# Side-chain edits in a minibinder for L-dopachrome isomerase

The starting design was a minibinder of 63 residues that laid two helices across a mostly helical face of its target, L-dopachrome isomerase from Opitutae.

Target sequence: MPLLQVTSNLQLTDSERSNCLLTLSKAIAELLGKKESYVMTSWTSAKMTMGGTEAPCIYLDLQSIRLPEDAPKQLTPELCERVRLTTDIQADRIYINYQDAAPTHWGWNGKTFA

Starting binder sequence: GPLTPEERAEAEAELRSARRYAASVVNAYNNVEAKSPEGKRLLAEFHKADRIQQAIRARLAQN

Backbone model:
């Protein structure tokens, strides 16, 4: 049920993007206690600025049904570390947004999680 | 103190090598079950690779 959308201005190879997305997927599954088979990640390349500069930056948007109240606090340091290791983008150029989605508004396999 | 141009070039080469190593560790980690003994070992190596890179970055940032 988790979806992580990743947006960055960093130019990476296909394998570098895959390494980043796959290690983020594992972190999300482990820390949320969900099967990784339900985790989706995506990468979008975009023109971006942060702090008035085009230096590399990255935006993570994590949506999940039944997101625990303390999950953002637990996930943030781990997601930042995995981004840093795989992209070289430092934590002060990483934004992460978290959204708890209603099960009635999340569709999968032709049905909602209602 | 500031790094000489030669010392800076050496540290930058070390960082490139550390990043290639870290990429290989991450790739291996992504191909195993995270909770398996091998997955746990690779996650520890992943965190070690990160610490090495941060140490090199701290040296480069002192200038």
């Amino acid at each position: 049920m988790p979806l992580l959308q990743v947006t960055s201005n960093l130019q990476l190879t296909d394998s570098e993007r895959s390494n980043c997305l796959l290690t983020l997927s594992k972190a999300i599954a482990e820390l949320l206690g969900k099967k990784e088979s339900y985790v989706m990640t995506s990468w979008t390349s975009a023109k971006m600025t942060m702090g008035g500069t085009e230096a590399p930056c990255i935006y993570l948007d994590l949506q999940s049904i039944r997101l625990p109240e303390d999950a953002p606090k637990q996930l943030t340091p781990e997601l930042c570390e995995r981004v840093r290791l795989t992209t070289d983008i430092q934590a002060d150029r990483i934004y992460i947004n978290y959204q708890d989605a209603a099960p009635t508004h999340w569709g999968w396999n032709g049905k909602t999680f209602a | 103190g500031p790094l000489t141009p030669e010392e800076r070039a050496e540290a930058e080469a070390e960082l490139r090598s550390a990043r290639r190593y870290a990429a290989s560790v991450v790739n291996a980690y992504n191909n195993v079950e995270a909770k398996s003994p091998e997955g746990k070992r690779l996650l520890a190596e992943f965190h070690k690779a990160d610490r090495i890179q941060q140490a090199i970055r701290a040296r480069l940032a002192q200038n």

Every structure and outcome described here reflects a computed view of the interface, and none was measured in a laboratory.

On the binder's first helix, V26, Y29 and N30 met the target helix that carries N19, L22, T23 and K26, and the backbone of binder V32, in the following loop, hydrogen-bonded to that lysine. On the second helix, F46, H47, D50 and Q54 faced the target helix bearing E81, R82, R84 and L85. Binder R19 and R57 both formed salt bridges with D88 in a target loop. Each variant was compared with the parent, meaning the best design up to that point.

## Variant 1: R57P

Proline replaced binder R57, which paired with target D88 and rested against Q90. Against the parent, R57P was predicted to leave a far poorer binder. The variant could not be placed reliably on the target. Proline removes the positive charge and lacks the backbone NH needed for helical hydrogen bonding, so it probably cost both a salt bridge and some of the second helix's regularity.

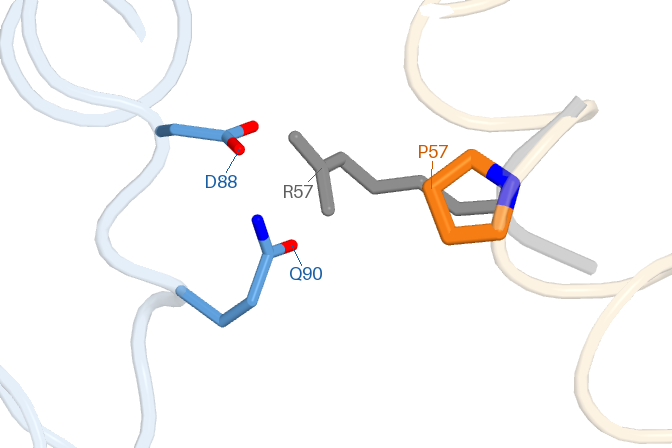
R57P laid onto the parent's pose near target D88 and Q90, with the old side chain gray, the new one orange and target residues blue. Here and below, any dashes link polar atoms that lie close in one sampled model; some don't hold up in repeat predictions, and the text doesn't count them.

## Variant 2: N30Q

Binder N30 hydrogen-bonded to the backbone of target N19 and T23 and lay against L22 and T23. Glutamine kept the amide but added a methylene group. Predicted affinity for the N30Q variant went down sharply, and its position on the target was uncertain. Backbone atoms have little freedom to adjust, so the longer side chain may have carried the amide past its partners.

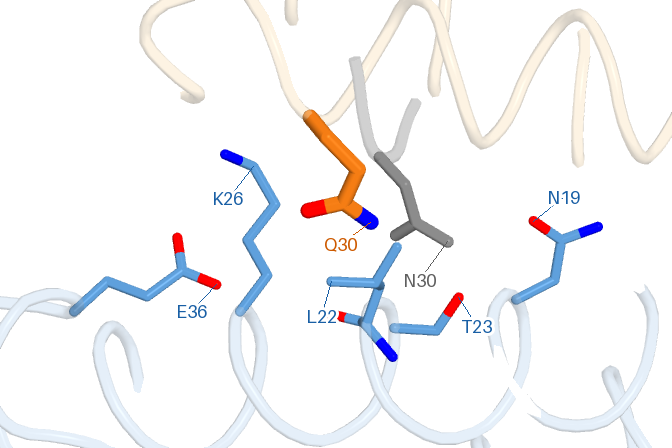
N30Q with target N19, L22, T23, K26 and E36.

## Variant 3: F46Q

The ring of binder F46, which leaned on target R82 and L85, gave way to glutamine. The computed outcome was no real change in binding, and the parent was retained.

Q46 only grazed target L85. Elsewhere, binder R19 gained a salt bridge with target E16 and lost its packing against D88, binder A23 gained a backbone hydrogen bond with target N19, and binder D50 lost contact with the like-charged target E81. Either the ring contributed little or these shifts made up for it.

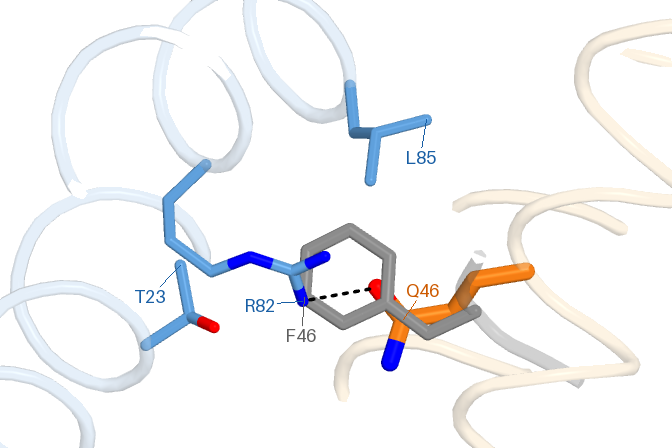
F46Q with target T23, R82 and L85.

## Variant 4: V26T

Binder V26 nestled among target N19, T23 and T86. Threonine has nearly the same shape, with a hydroxyl in place of one methyl group. V26T made predicted binding much weaker, and no dependable bound arrangement emerged. Although the neighbours are polar, valine probably met their carbon atoms, where a hydroxyl would shed water without finding a good hydrogen bond.

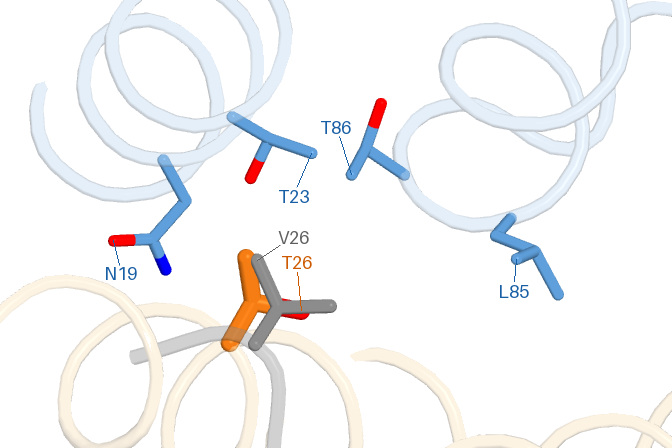
V26T with target N19, T23, L85 and T86.

## Variant 5: Y29Q

Binder Y29, which lay against target K26, was changed to glutamine. Compared with the parent, the variant was predicted to be a far poorer binder. Its contacts could not be assigned with confidence. An aromatic ring offers a broad face to the long side chain of lysine, and a small, flexible amide probably could not supply the same surface.

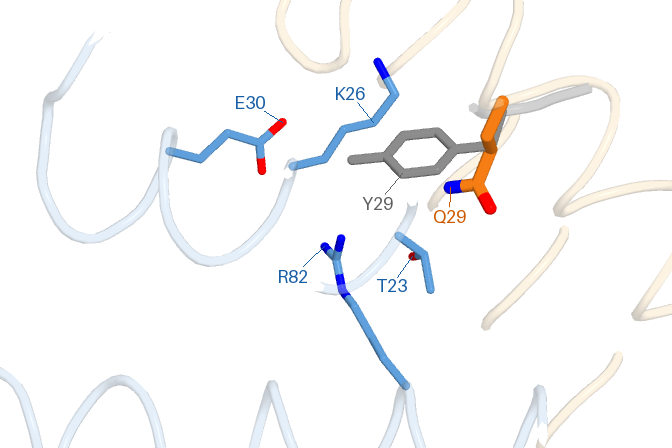
Y29Q laid onto the parent's pose, with target T23, K26, E30 and R82.

## Variant 6: Y29R

Arginine, long and tipped with a flat, positive group, next replaced the tyrosine beside target K26. Predicted affinity went down, and the binder's placement was unresolved. Repulsion from the lysine may have contributed, but neutral glutamine had fared badly too, which made loss of the ring the simpler explanation.

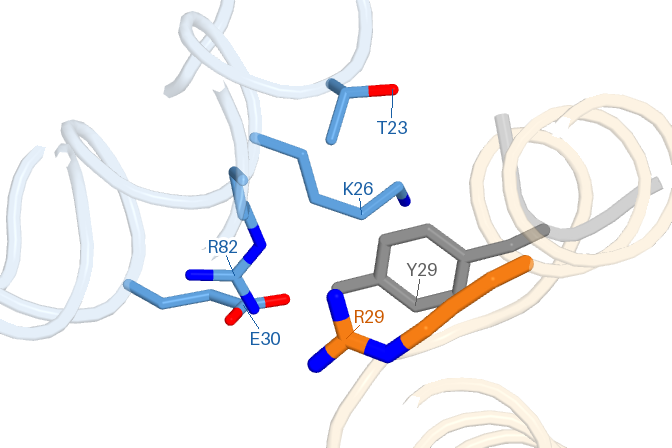
Y29R with target T23, K26, E30 and R82.

## Variant 7: Y29W

Tryptophan offered a larger aromatic surface in place of binder Y29 and its contact with target K26. The modelled outcome was a loss of binding, with no trustworthy picture of the complex. Aromatic character alone was apparently insufficient, and the position may depend on the dimensions of tyrosine or on its hydroxyl.

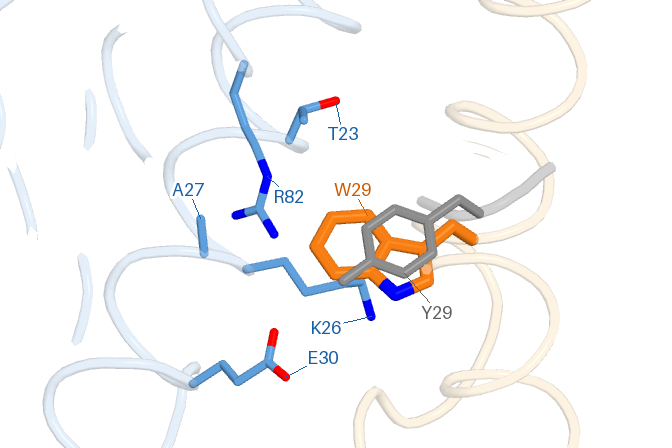
Y29W with target T23, K26, A27, E30 and R82.

## Variant 8: R19V

Binder R19 pressed against target D88 and formed a salt bridge with it. Changing it to valine made predicted binding weaker and left the bound orientation in doubt. Valine is short and uncharged, so loss of the ion pair was a likely cause. Its branched side chain also tends to suit helices less well.

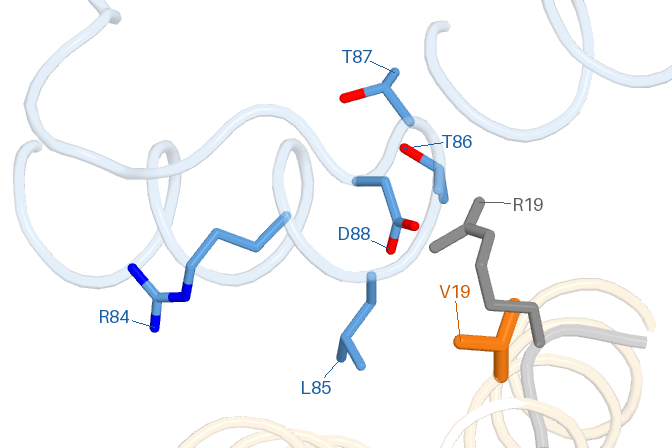
R19V with target R84, L85, T86, T87 and D88.

## Variant 9: Y29E

Glutamate put a negative charge where binder Y29 had touched the positive target K26. Y29E was predicted to leave a poorer binder than the parent. No salt bridge could be established from the uncertain model. Since an amide, both charges and a larger ring had all fallen short, the particular fit of tyrosine seemed to matter more than charge.

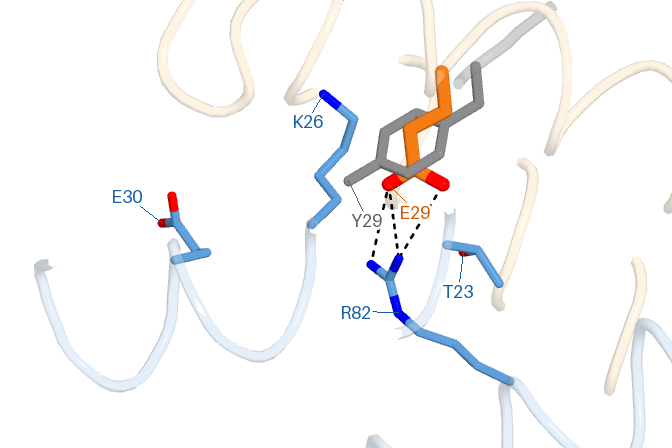
Y29E with target T23, K26, E30 and R82.

## Variant 10: A23L

Binder A23, on the first helix, made only glancing contact with target N19 and was enlarged to leucine. Predicted affinity for the A23L variant went up. L23 reached target T86, probably filling space that alanine had left open while remaining well suited to a helix. The edit was carried forward in the new parent.

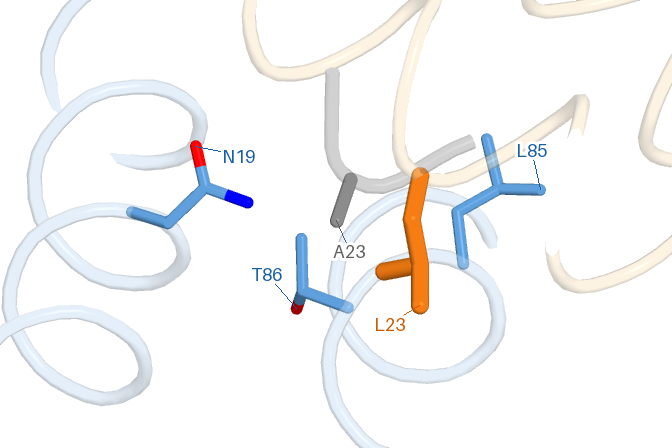
A23L with target N19, L85 and T86.

## Variant 11: Y29Q

In the parent carrying L23, binder Y29 still rested on target K26, and it was again replaced by glutamine. The computed outcome was a large loss of binding. Once more the complex was poorly defined, suggesting that the added packing from leucine could not stand in for the tyrosine.

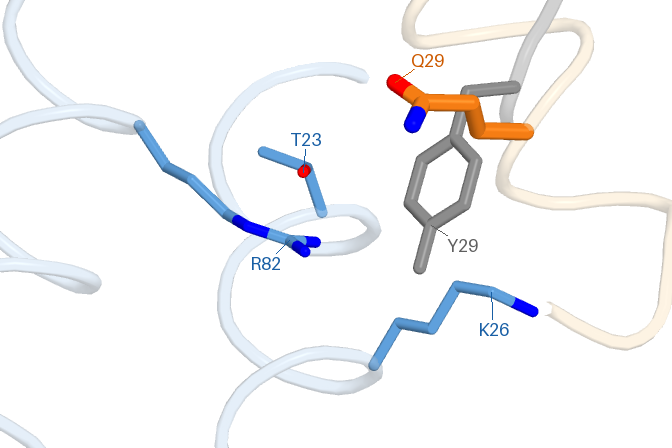
Y29Q with target T23, K26 and R82.

## Variant 12: A49Q

Binder A49, on the second helix, just brushed target L85. Replacing it with glutamine made predicted binding stronger. Q49 touched L85 as lightly as alanine had, and binder V26 lost the packing it had made with that residue in the parent, so the contacts did not explain the gain. A49Q joined A23L in the parent.

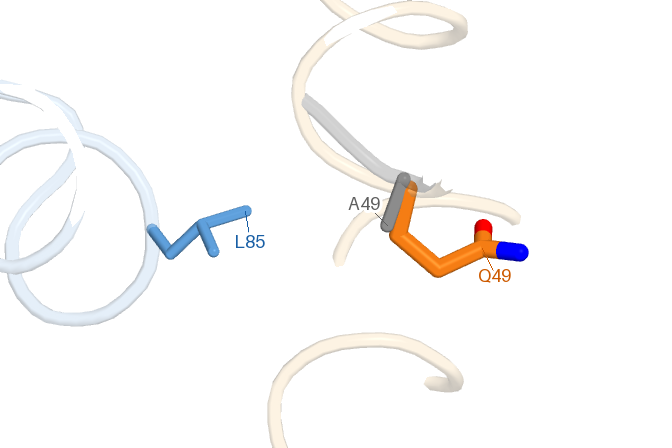
A49Q with target L85.

## Variant 13: N30T

Threonine replaced binder N30, which retained its hydrogen bonds to the backbone of target N19 and T23 and its packing with L22 and T23, and now had a further hydrogen bond to N19. Against the parent, N30T was predicted to leave a poorer binder.

T30 kept only the contact with target L22. New contacts appeared between binder V26 and target N19, binder Y29 and target R82, and binder A34 and target K26, but apparently did not compensate. Together with N30Q, this suggested that the hydrogen bonds need both the amide of asparagine and its exact reach.

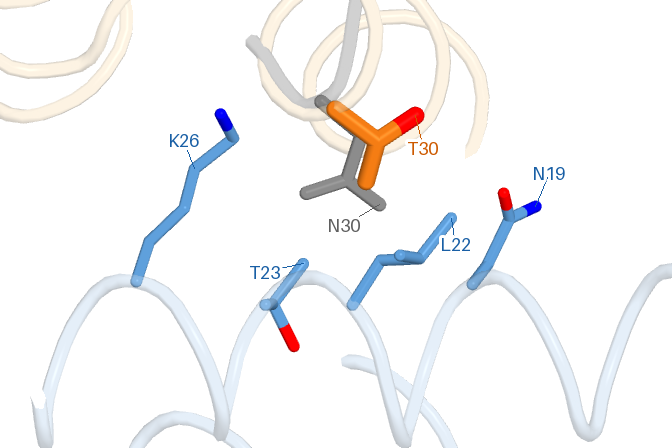
N30T with target N19, L22, T23 and K26.

## Variant 14: L43R

Binder L43, on the second helix, sat at the fringe of target E78 and R82 and was changed to arginine. Predicted affinity went up greatly.

R43 formed salt bridges with target E78 and E81, and binder V26 regained its packing with target L85. The glutamates lie about one helical turn apart, a spacing that the broad guanidinium group can span. Their attraction probably outweighed repulsion from the nearby target R82. The parent now carried A23L, A49Q and L43R.

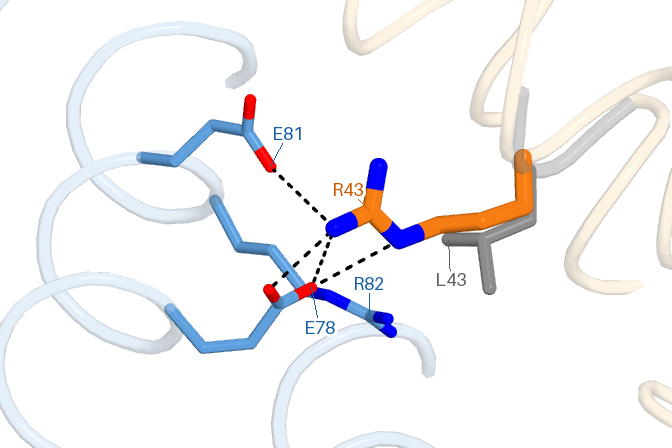
L43R with target E78, E81 and R82.

## Variant 15: R43N

The short, neutral asparagine replaced binder R43, which bridged target E78 and E81 close to the like-charged R82. The predicted outcome was a loss of binding. N43 hydrogen-bonded to target R82, and binder H47 gained a hydrogen bond to target E78. These bonds and the relief of repulsion seemed to be worth less than the salt bridges, and arginine was kept.

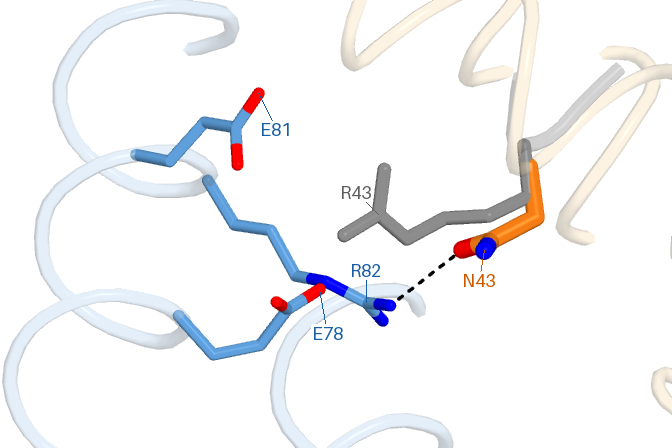
R43N with target E78, E81 and R82.

## Variant 16: F46Y

Binder F46 lay against target L85 in this parent, and tyrosine added a hydroxyl to its ring. F46Y made predicted binding much weaker.

Y46 hydrogen-bonded to target E78 and R82 and contacted E81, R82 and L85, but binder R43 lost its salt bridge with target E81. The hydroxyl may have intruded on that charged network, although the contacts did not fully account for so large a drop. Glutamine had been tolerated here before R43 was present, which pointed to crowding more than to polarity itself.

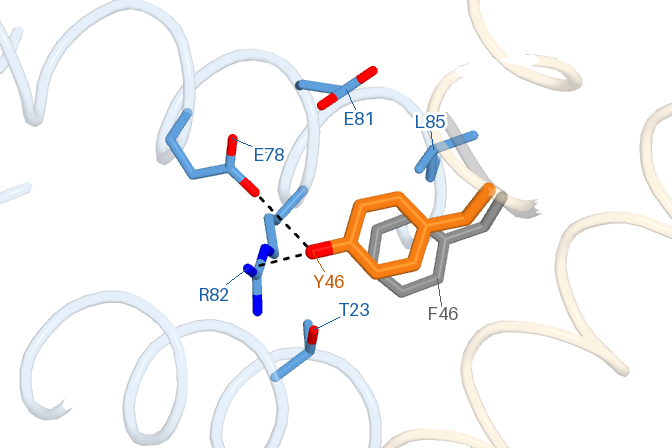
F46Y with target T23, E78, E81, R82 and L85.

## Variant 17: R43Y

Tyrosine took the place of binder R43, the salt-bridge partner of target E78 and E81. The variant was predicted to be a poorer binder than the parent. Y43 lay against target E78 and hydrogen-bonded to it, but did not engage E81. As with asparagine, a neutral side chain apparently could not match a positive charge shared between the glutamates.

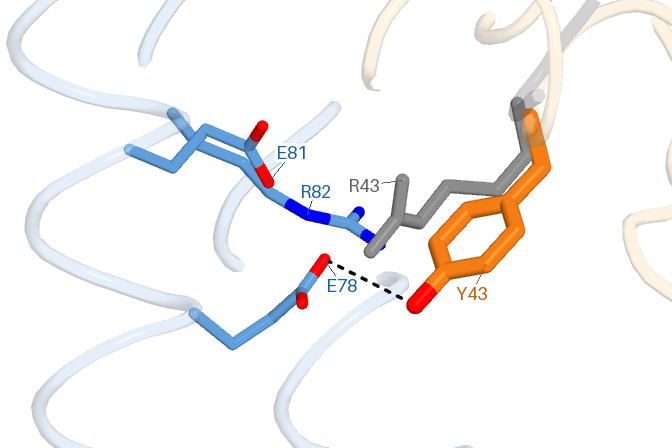
R43Y with target E78, E81 and R82.

## The resulting design and the target's preferences

The best design carried A23L, L43R and A49Q. It was predicted to bind far better than the starting design, and its interface was modelled with confidence.

Final binder sequence: GPLTPEERAEAEAELRSARRYALSVVNAYNNVEAKSPEGKRLRAEFHKQDRIQQAIRARLAQN

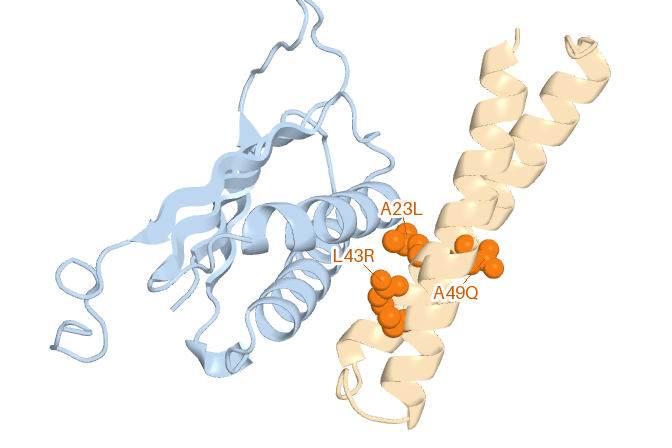
The final complex, with the target pale blue, the binder pale orange and the side chains that differ from the start as orange spheres.

On the binder's first helix, the predictions favored a precise fit: asparagine at position 30 for hydrogen bonds to the backbone of target N19 and T23, tyrosine at 29 against target K26, and nonpolar valine at 26 and leucine at 23 over target T23, L85 and T86. Even close chemical relatives were poor substitutes at binder positions 26, 29 and 30.

Opposite the target's acidic residues, the predictions favored arginine, at binder position 43 for E78 and E81 and at positions 19 and 57 for D88, although position 57 was tested only with proline. Glutamine was preferred to alanine at binder position 49 for no evident reason, and position 46 accepted phenylalanine or, in the starting design, glutamine. Binder H47, D50 and Q54 kept their contacts with target E81 and R84 but were never varied.

The predictions argued against proline within the second helix, an added hydroxyl at binder position 26 or 46, and trading the salt bridges at position 43 for neutral hydrogen bonds, even when the exchange brought new contacts.